# A nanobody against a DUF6593 domain-containing protein

The target was a DUF6593 domain-containing protein from an unclassified Peniophora.

Target sequence: MRLEVSQPREGTTLIVDEFRTASYTITPVKNAENMSVIMKTGQSGEEVIAKFDFRTLRADRFWLHGKELDISKYLEKKAFSSTRTFMTAHGRTYSWAPAGVSSLVLRNNGGWEIGRSHNASRGIMGKEKHGAYIEIDDYDDLFQDLDELVITFAYIKERERRDRGA

Starting nanobody, numbered sequentially rather than by an antibody scheme: QVQLVESGGGSVQAGGSLRLSCAASGSISSFTATGWYRQAPGKQRELVAAIYSSGSTRYADFVKGRFTISRDNAKNTVYLQMNSLKPEDTAVYYCKAIQRSSNKGSLSDYYWGQGTQVTVSS

In silico complex, binder last:
Amino acid sequence: MRLEVSQPREGTTLIVDEFRTASYTITPVKNAENMSVIMKTGQSGEEVIAKFDFRTLRADRFWLHGKELDISKYLEKKAFSSTRTFMTAHGRTYSWAPAGVSSLVLRNNGGWEIGRSHNASRGIMGKEKHGAYIEIDDYDDLFQDLDELVITFAYIKERERRDRGA
Amino acid sequence: QVQLVESGGGSVQAGGSLRLSCAASGSISSFTATGWYRQAPGKQRELVAAIYSSGSTRYADFVKGRFTISRDNAKNTVYLQMNSLKPEDTAVYYCKAIQRSSNKGSLSDYYWGQGTQVTVSS
Repeated sequence: MRLEVSQPREGTTLIVDEFRTASYTITPVKNAENMSVIMKTGQSGEEVIAKFDFRTLRADRFWLHGKELDISKYLEKKAFSSTRTFMTAHGRTYSWAPAGVSSLVLRNNGGWEIGRSHNASRGIMGKEKHGAYIEIDDYDDLFQDLDELVITFAYIKERERRDRGA
Repeated sequence: QVQLVESGGGSVQAGGSLRLSCAASGSISSFTATGWYRQAPGKQRELVAAIYSSGSTRYADFVKGRFTISRDNAKNTVYLQMNSLKPEDTAVYYCKAIQRSSNKGSLSDYYWGQGTQVTVSS
């Protein structure tokens, strides 16, 4: 399954699966420049599924379905490692790790690659221009966890973006 | 190398039934998932039904209760039984199989069939 990643407006990220069964918007909060909200749009309407408060010199704040969690425990990063590990509400463990320039690889608990992000390409000789996307293996357990895969991806990418700009 | 061949498509009146078959060149027990997708003219390809190696099934909301996915490992075939067909079900139906890579550092392999036309007249 491919998730298309786009920026329809400055500061807003749109993630849509290729079958258009759900979409996710990551939008900065009006008049709160360090806060972002993730909204899921599905068949039953719109829902806020996560909120981030990106802070300088302090731990970020994170809400999952309106409940504040410790992001350092939810999306754990070991010392001297760029790998971040999380467990979903369904009890499955995943990790995001860097792969090349600004790409992320998603692995399951068994160490299998089950997803990979791809940056947008401007197009060069022999390759077409394309937007950014995430490839994810299409099986039952990943569909149950898709929201948290998107939430964790969005956090890591935005944290990386802010760290470069700082 | 896996090859998938769809069959069982055709024309039927509204309210009728069709059974689609997806025959695989390899053992279907080695697939993590096999599914049916459809594409109507001018629309995006969409999931219809999937069956997983666990035996679990998934259906799109629009087909729940009318269609049934099943598999026969002895025949290396996955079926889609489509009942109570509607004109809106008119599309090319594709079989897709997912096979886990032998390399932990690679995504699964995906295989598509050529498609079979289903036409439902009012």

All structures and outcomes here were computed, and none was confirmed by experiment.

## CDR3 along the target's strands

The first design made two swaps in the nanobody's CDR3, S101→T and L107→I. In the starting template, S101 only grazed target W112, while L107 lay across target E113, I114, G115 and E135. The variant was predicted to bind less avidly than the template. It could not be placed reliably, so there were no new contacts to read. Isoleucine branches closer to the backbone than leucine and may have fitted the strand surface poorly, though the threonine could also have been responsible.

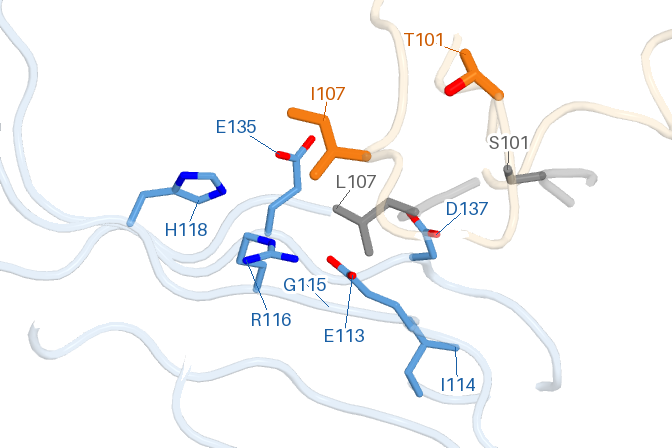
L107→I and S101→T, with old side chains in gray, new ones in orange and target residues, including E113, I114, G115 and E135, in blue. These views use one predicted model apiece and draw its polar contacts as dashes; the text goes by what most predictions agree on, which may be fewer bonds.

The next design paired S102→T with Y110→D. Binder S102 brushed target W112, and Y110 hydrogen-bonded to target D137 and the backbone of I136. The computed verdict was a loss, with the pose uncertain. An aspartate at 110 would lack tyrosine's reach and bring negative charge toward target D137, which made it the likelier cause.

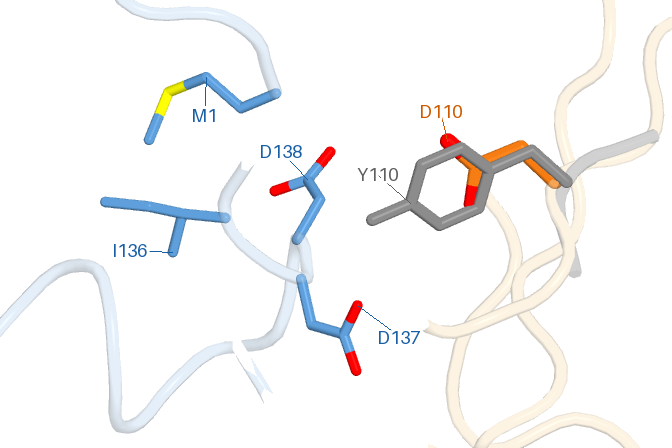
Y110→D laid onto the template's pose, with target M1, I136, D137 and D138.

S102→H was then combined with S108→D. Binder S102 had only its faint contact with target W112, but S108 held target D137 through both backbone and side-chain hydrogen bonds. Binding was modelled as probably worse, and no dependable pose emerged. Replacing a hydroxyl donor with a carboxylate beside target D137 plausibly turned an attraction into a repulsion.

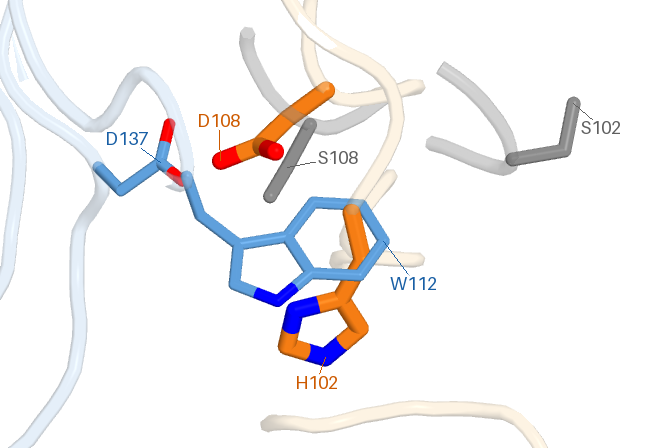
S108→D and S102→H laid onto the template's pose, with target W112 and D137.

S101→A and S106→G trimmed two binder serines that lightly touched target W112 and E113, respectively. This variant was expected to bind less well than the template, and its placement was unresolved. Such marginal contacts did not explain the result, although the serines may have helped to shape the loop.

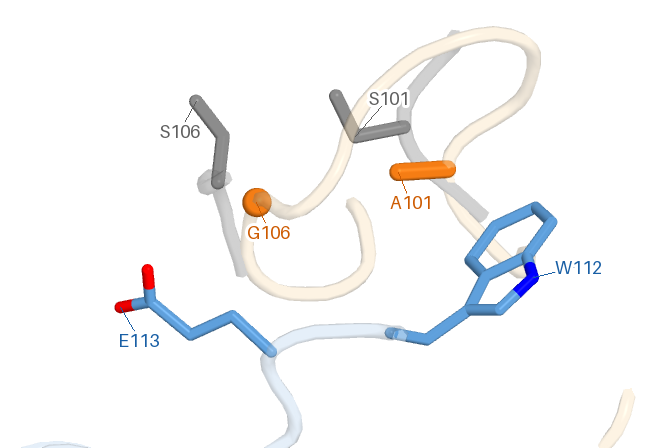
S106→G and S101→A beside target W112 and E113.

## CDR2 at the acidic loop, and the adjoining CDR3 contacts

Y52→S removed a CDR2 ring that rested against target Y139 and D140. The prediction came out as a loss. No trustworthy pose was found, but in this template a serine probably left a space that nothing else filled.

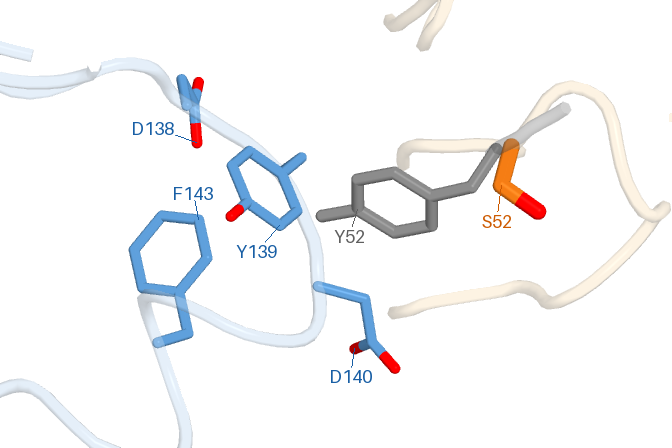
Y52→S laid onto the template's pose, with target D138, Y139, D140 and F143.

R58→Y, also in CDR2, replaced an arginine that formed a salt bridge with target D140 and leaned on F143. The variant probably bound worse, according to the prediction, and its position on the target was unclear. Tyrosine can pack against a phenyl ring, but it lacks the positive charge that presumably suited this acidic stretch.

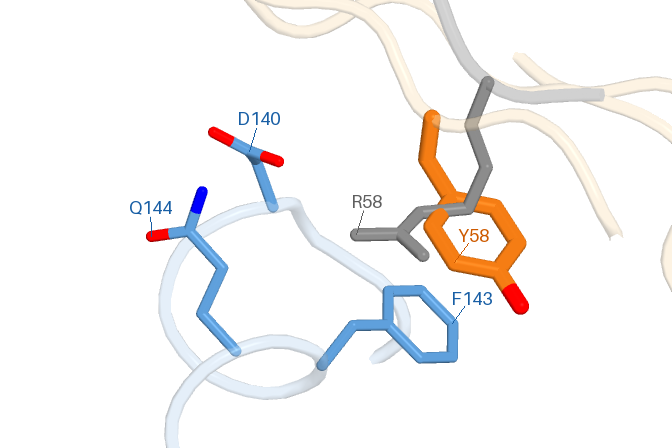
R58→Y beside target D140, F143 and Q144.

Back in CDR3, L107→F and S108→Y put aromatic rings at neighbouring positions. The leucine had covered the target's strands around I114 and G115, and the serine had bonded to target D137. Predicted binding was weaker than the template's, with no reliable pose. A tyrosine could hardly reproduce serine's short hydrogen bond, but this design did not separate the two swaps.

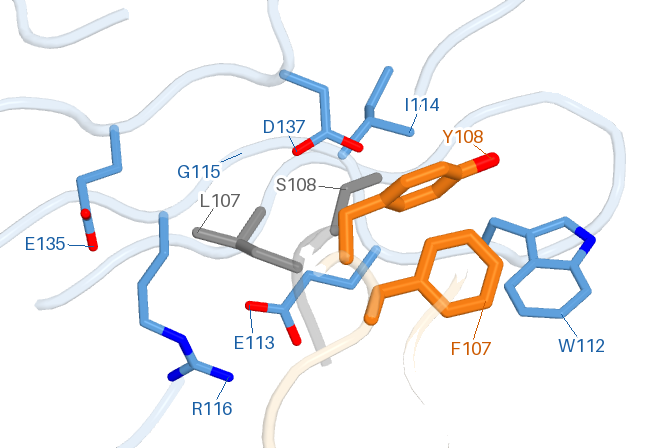
L107→F and S108→Y laid onto the template's pose, with target W112 through R116, E135 and D137.

Y52→K and G105→R added a positive charge to each of the two loops. Binder Y52 had packed against target Y139 and D140, while G105 just reached target E113 and R116. The computed result was a loss, and the complex was poorly defined. Lysine may not have replaced the ring's packing, and arginine may have strained a glycine turn or met repulsion from target R116.

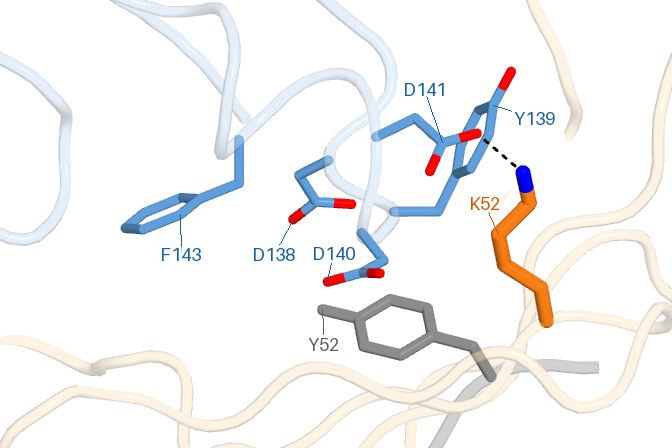
Y52→K beside target D138 through D141 and F143.

## Around target D137 and D138

I98→S changed a residue near the base of CDR3, where the isoleucine pressed against target D138. In the prediction, this variant probably bound better. S98 made a hydrogen bond to target D138, suggesting that a small polar group suited the aspartate more than a hydrocarbon did. Binder A33 also came against target D138, and binder L47 against target F19, while binder Y37 traded its packing on F19 for a hydrogen bond to target E18. This design became the template.

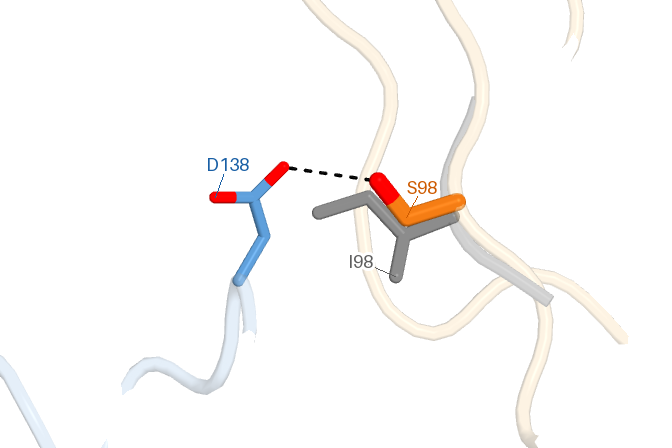
I98→S beside target D138.

On that template, R100→W was tried with Y110→D. Binder R100 lay against target W112 and Y139 and hydrogen-bonded to the latter, whereas Y110 now only skimmed target M1 and E135 through D138. The variant was predicted to bind far less avidly, and it had no settled pose. Tryptophan may have been too rigid to follow the arginine's path along the target's rings, and the pair also made the binder more negative opposite an acidic surface.

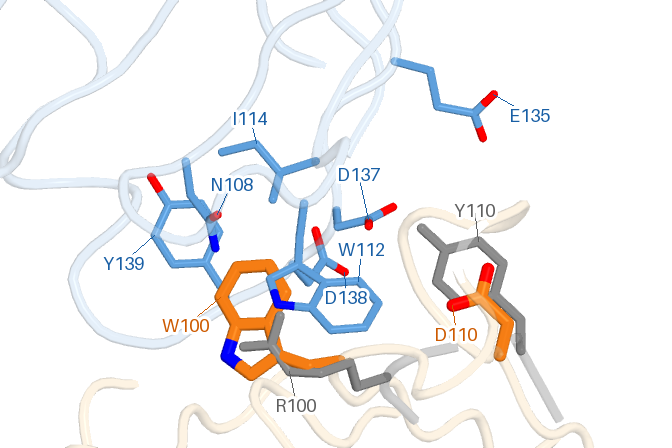
R100→W and Y110→D, with target residues including W112, D137, D138 and Y139.

The next design combined S56→N in CDR2 with L107→F. Binder S56 hydrogen-bonded to target D140, and L107 covered target E113, I114, G115, E135 and D137. The computed verdict was a gain. N56 kept the hydrogen bond and added packing against target D140, while F107 covered the same residues as the leucine. Binder Y110 regained its bond to target D137, binder D61 moved from target Q43 to R20, and binder Y37 lost its bond to target E18.

Both larger side chains may have filled their sites more fully, though neither could be credited alone. The result also suggested that S108→Y had been the trouble in the earlier design with F107. N56 and F107 joined S98 in the template.

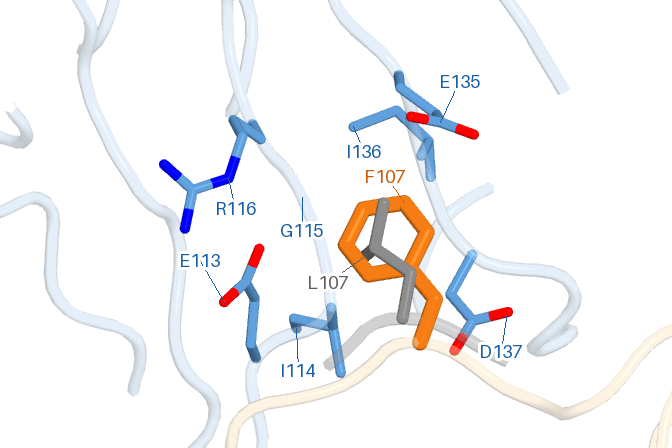
L107→F beside target E113 through R116 and E135 through D137.

## CDR1 and CDR2 near target F143, and CDR3 at D137

A33→Y in CDR1 was paired with R58→Y. The alanine touched target D138, and the arginine now rested on target F19 and F143. Modelled binding was probably worse. The nanobody shifted, with Y33 against target D138 and F143 and Y58 against F143 alone. Binder L47 left target E18 and F19 for F143, while binder Y37 reached target F19 and binder Y52 reached target D141. Binder T32 lost its hydrogen bond to the backbone of target D138. The new packing apparently did not repay the lost contacts and charge.

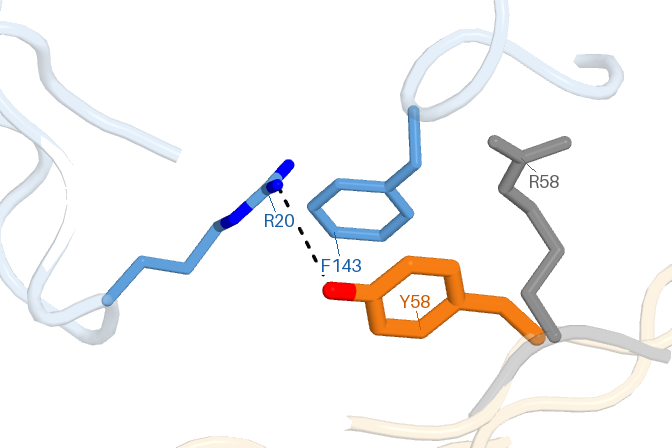
R58→Y with target R20 and F143, the old binder laid onto the new pose.

Y52→D came with S108→I. In this template, binder Y52 spread over target D138, Y139, D140 and F143, and S108 still bonded to target D137. Expected binding fell far below the template's, and no credible pose was obtained. Either swap could have done it, since one put an acid among acids and the other removed a hydroxyl that paired with one.

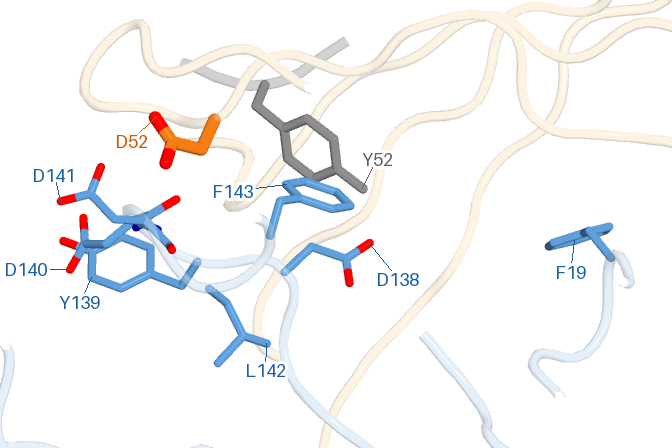
Y52→D beside target F19 and D138 through F143.

A33→Y was then made alone, replacing the methyl group that touched target D138. The prediction was a large loss. Y33 still met only D138, and although binder R58 gained a salt bridge to target D17, other contacts gave way. Binder T32 lost its bond to target D138, binder S98 its packing on the same residue, and binder K104 its packing on target G111. With binder Y52 still present, the extra ring may have crowded the site.

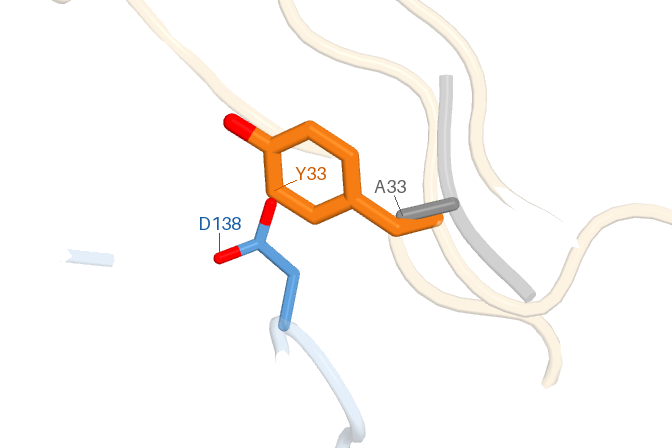
A33→Y beside target D138.

Y59→L and S108→T followed. Binder Y59, in CDR2, made only glancing contact with target F19 and T21, while S108 was the partner of target D137. This variant probably bound far worse, as modelled, and could not be positioned with confidence. Threonine keeps the hydroxyl, so its added methyl may have been too much at 108, or the tyrosine may have been supporting CDR2 from within the nanobody.

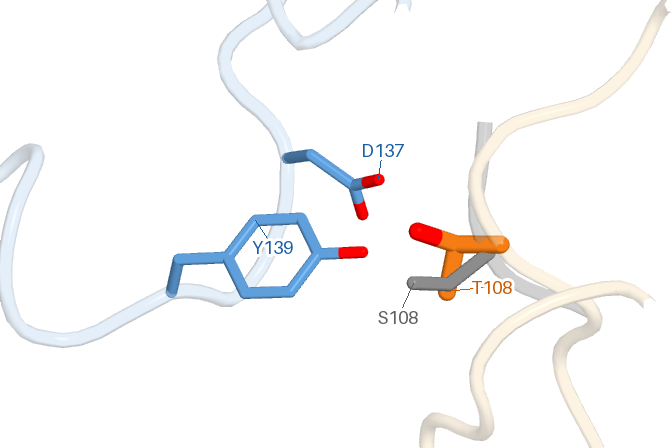
S108→T laid onto the template's pose, with target D137 and Y139.

Another design combined A33→Y with Y52→S. Binder A33 touched target D138, and Y52 covered target D138 through D140 and F143. The variant was predicted to bind more avidly than the template. The pose shifted so that Y33 packed against target D138 and F143, while S52 sat against target D140, D141 and F143 and hydrogen-bonded to D141. Binder T32 exchanged its bond to target D138 for packing and hydrogen bonds at D140, and binder L47 gave up its packing on target E18 and F19.

Each swap had been unfavorable alone, although Y52→S had been tested on an earlier template. The likely explanation was that shrinking residue 52 made room for the ring at 33, which took over some of the lost packing. Both were carried forward.

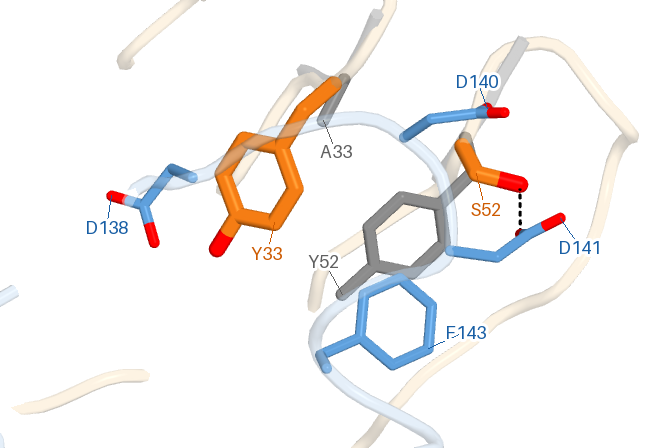
Y52→S and A33→Y with target D138, D140, D141 and F143, the old binder laid onto the new pose.

## The middle of CDR3

K104→R was tried together with the reversion F107→L. Binder K104 packed along target G111 and W112, hydrogen-bonded to the backbone of target G110, and paired backbone to backbone with target E113. F107 covered the target's strands around I114 and G115. The computed verdict was a large loss, with no reliable pose. Arginine's broad head may have fitted poorly where lysine reached the target backbone, and leucine offered less surface than the ring, but their effects could not be separated.

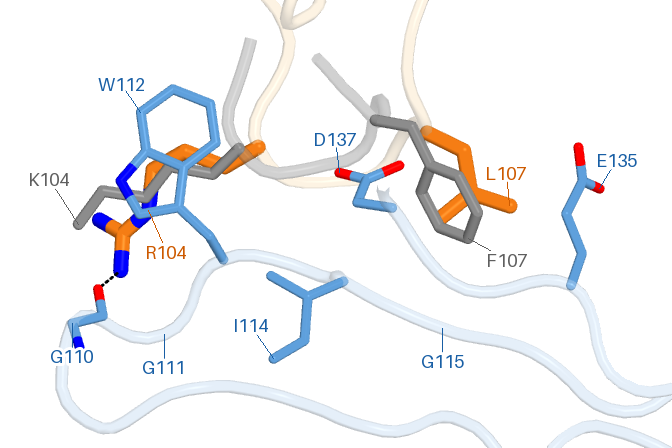
F107→L and K104→R, with target G110 through W112, I114, G115, E135 and D137.

## The whole interface

The best design carried A33→Y, Y52→S, S56→N, I98→S and L107→F. It was predicted to bind far better than the starting nanobody, and its interface was modelled with confidence.

Final sequence: QVQLVESGGGSVQAGGSLRLSCAASGSISSFTYTGWYRQAPGKQRELVAAISSSGNTRYADFVKGRFTISRDNAKNTVYLQMNSLKPEDTAVYYCKASQRSSNKGSFSDYYWGQGTQVTVSS

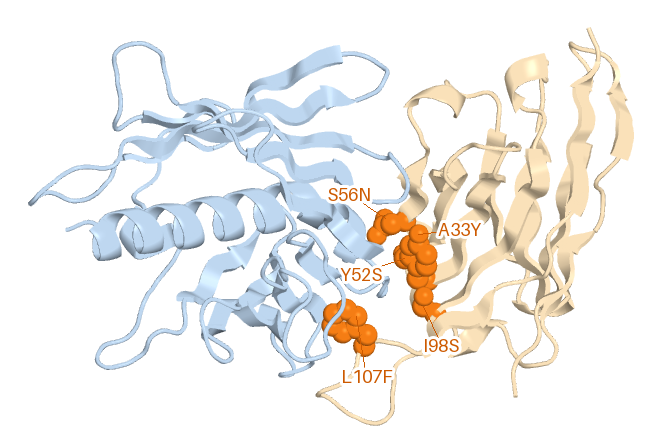
The final complex, with the target in pale blue, the binder in pale orange and the side chains changed from the start as orange spheres.

The predictions favored a binder that met the target's acidic loop, D137 through D141, with compact hydrogen-bonding groups. Binder S108 engaged target D137, S98 the backbone of target D138, T32 and S53 target D140, and S52, S54 and N56 target D141. Among the longer binder side chains, Y110 bonded to target D137 and K96, which was never varied, formed a salt bridge with target D138.

Around that polar centre, they favored a phenylalanine at binder 107 over the target's strands, with binder K104 and R100 retained along target W112 and binder R58 against target F143. A tyrosine at either binder 33 or 52 suited the site, best at 33 with serine at 52. The unchanged framework added packing on target F19 through the binder's Y37, R45 and its own W112.

The predictions disfavored tyrosines at both 33 and 52, and designs that brought new aspartates toward the acidic loop. Every replacement of binder S108 also fared worse, though always alongside a second swap, so serine remained the best-supported choice there.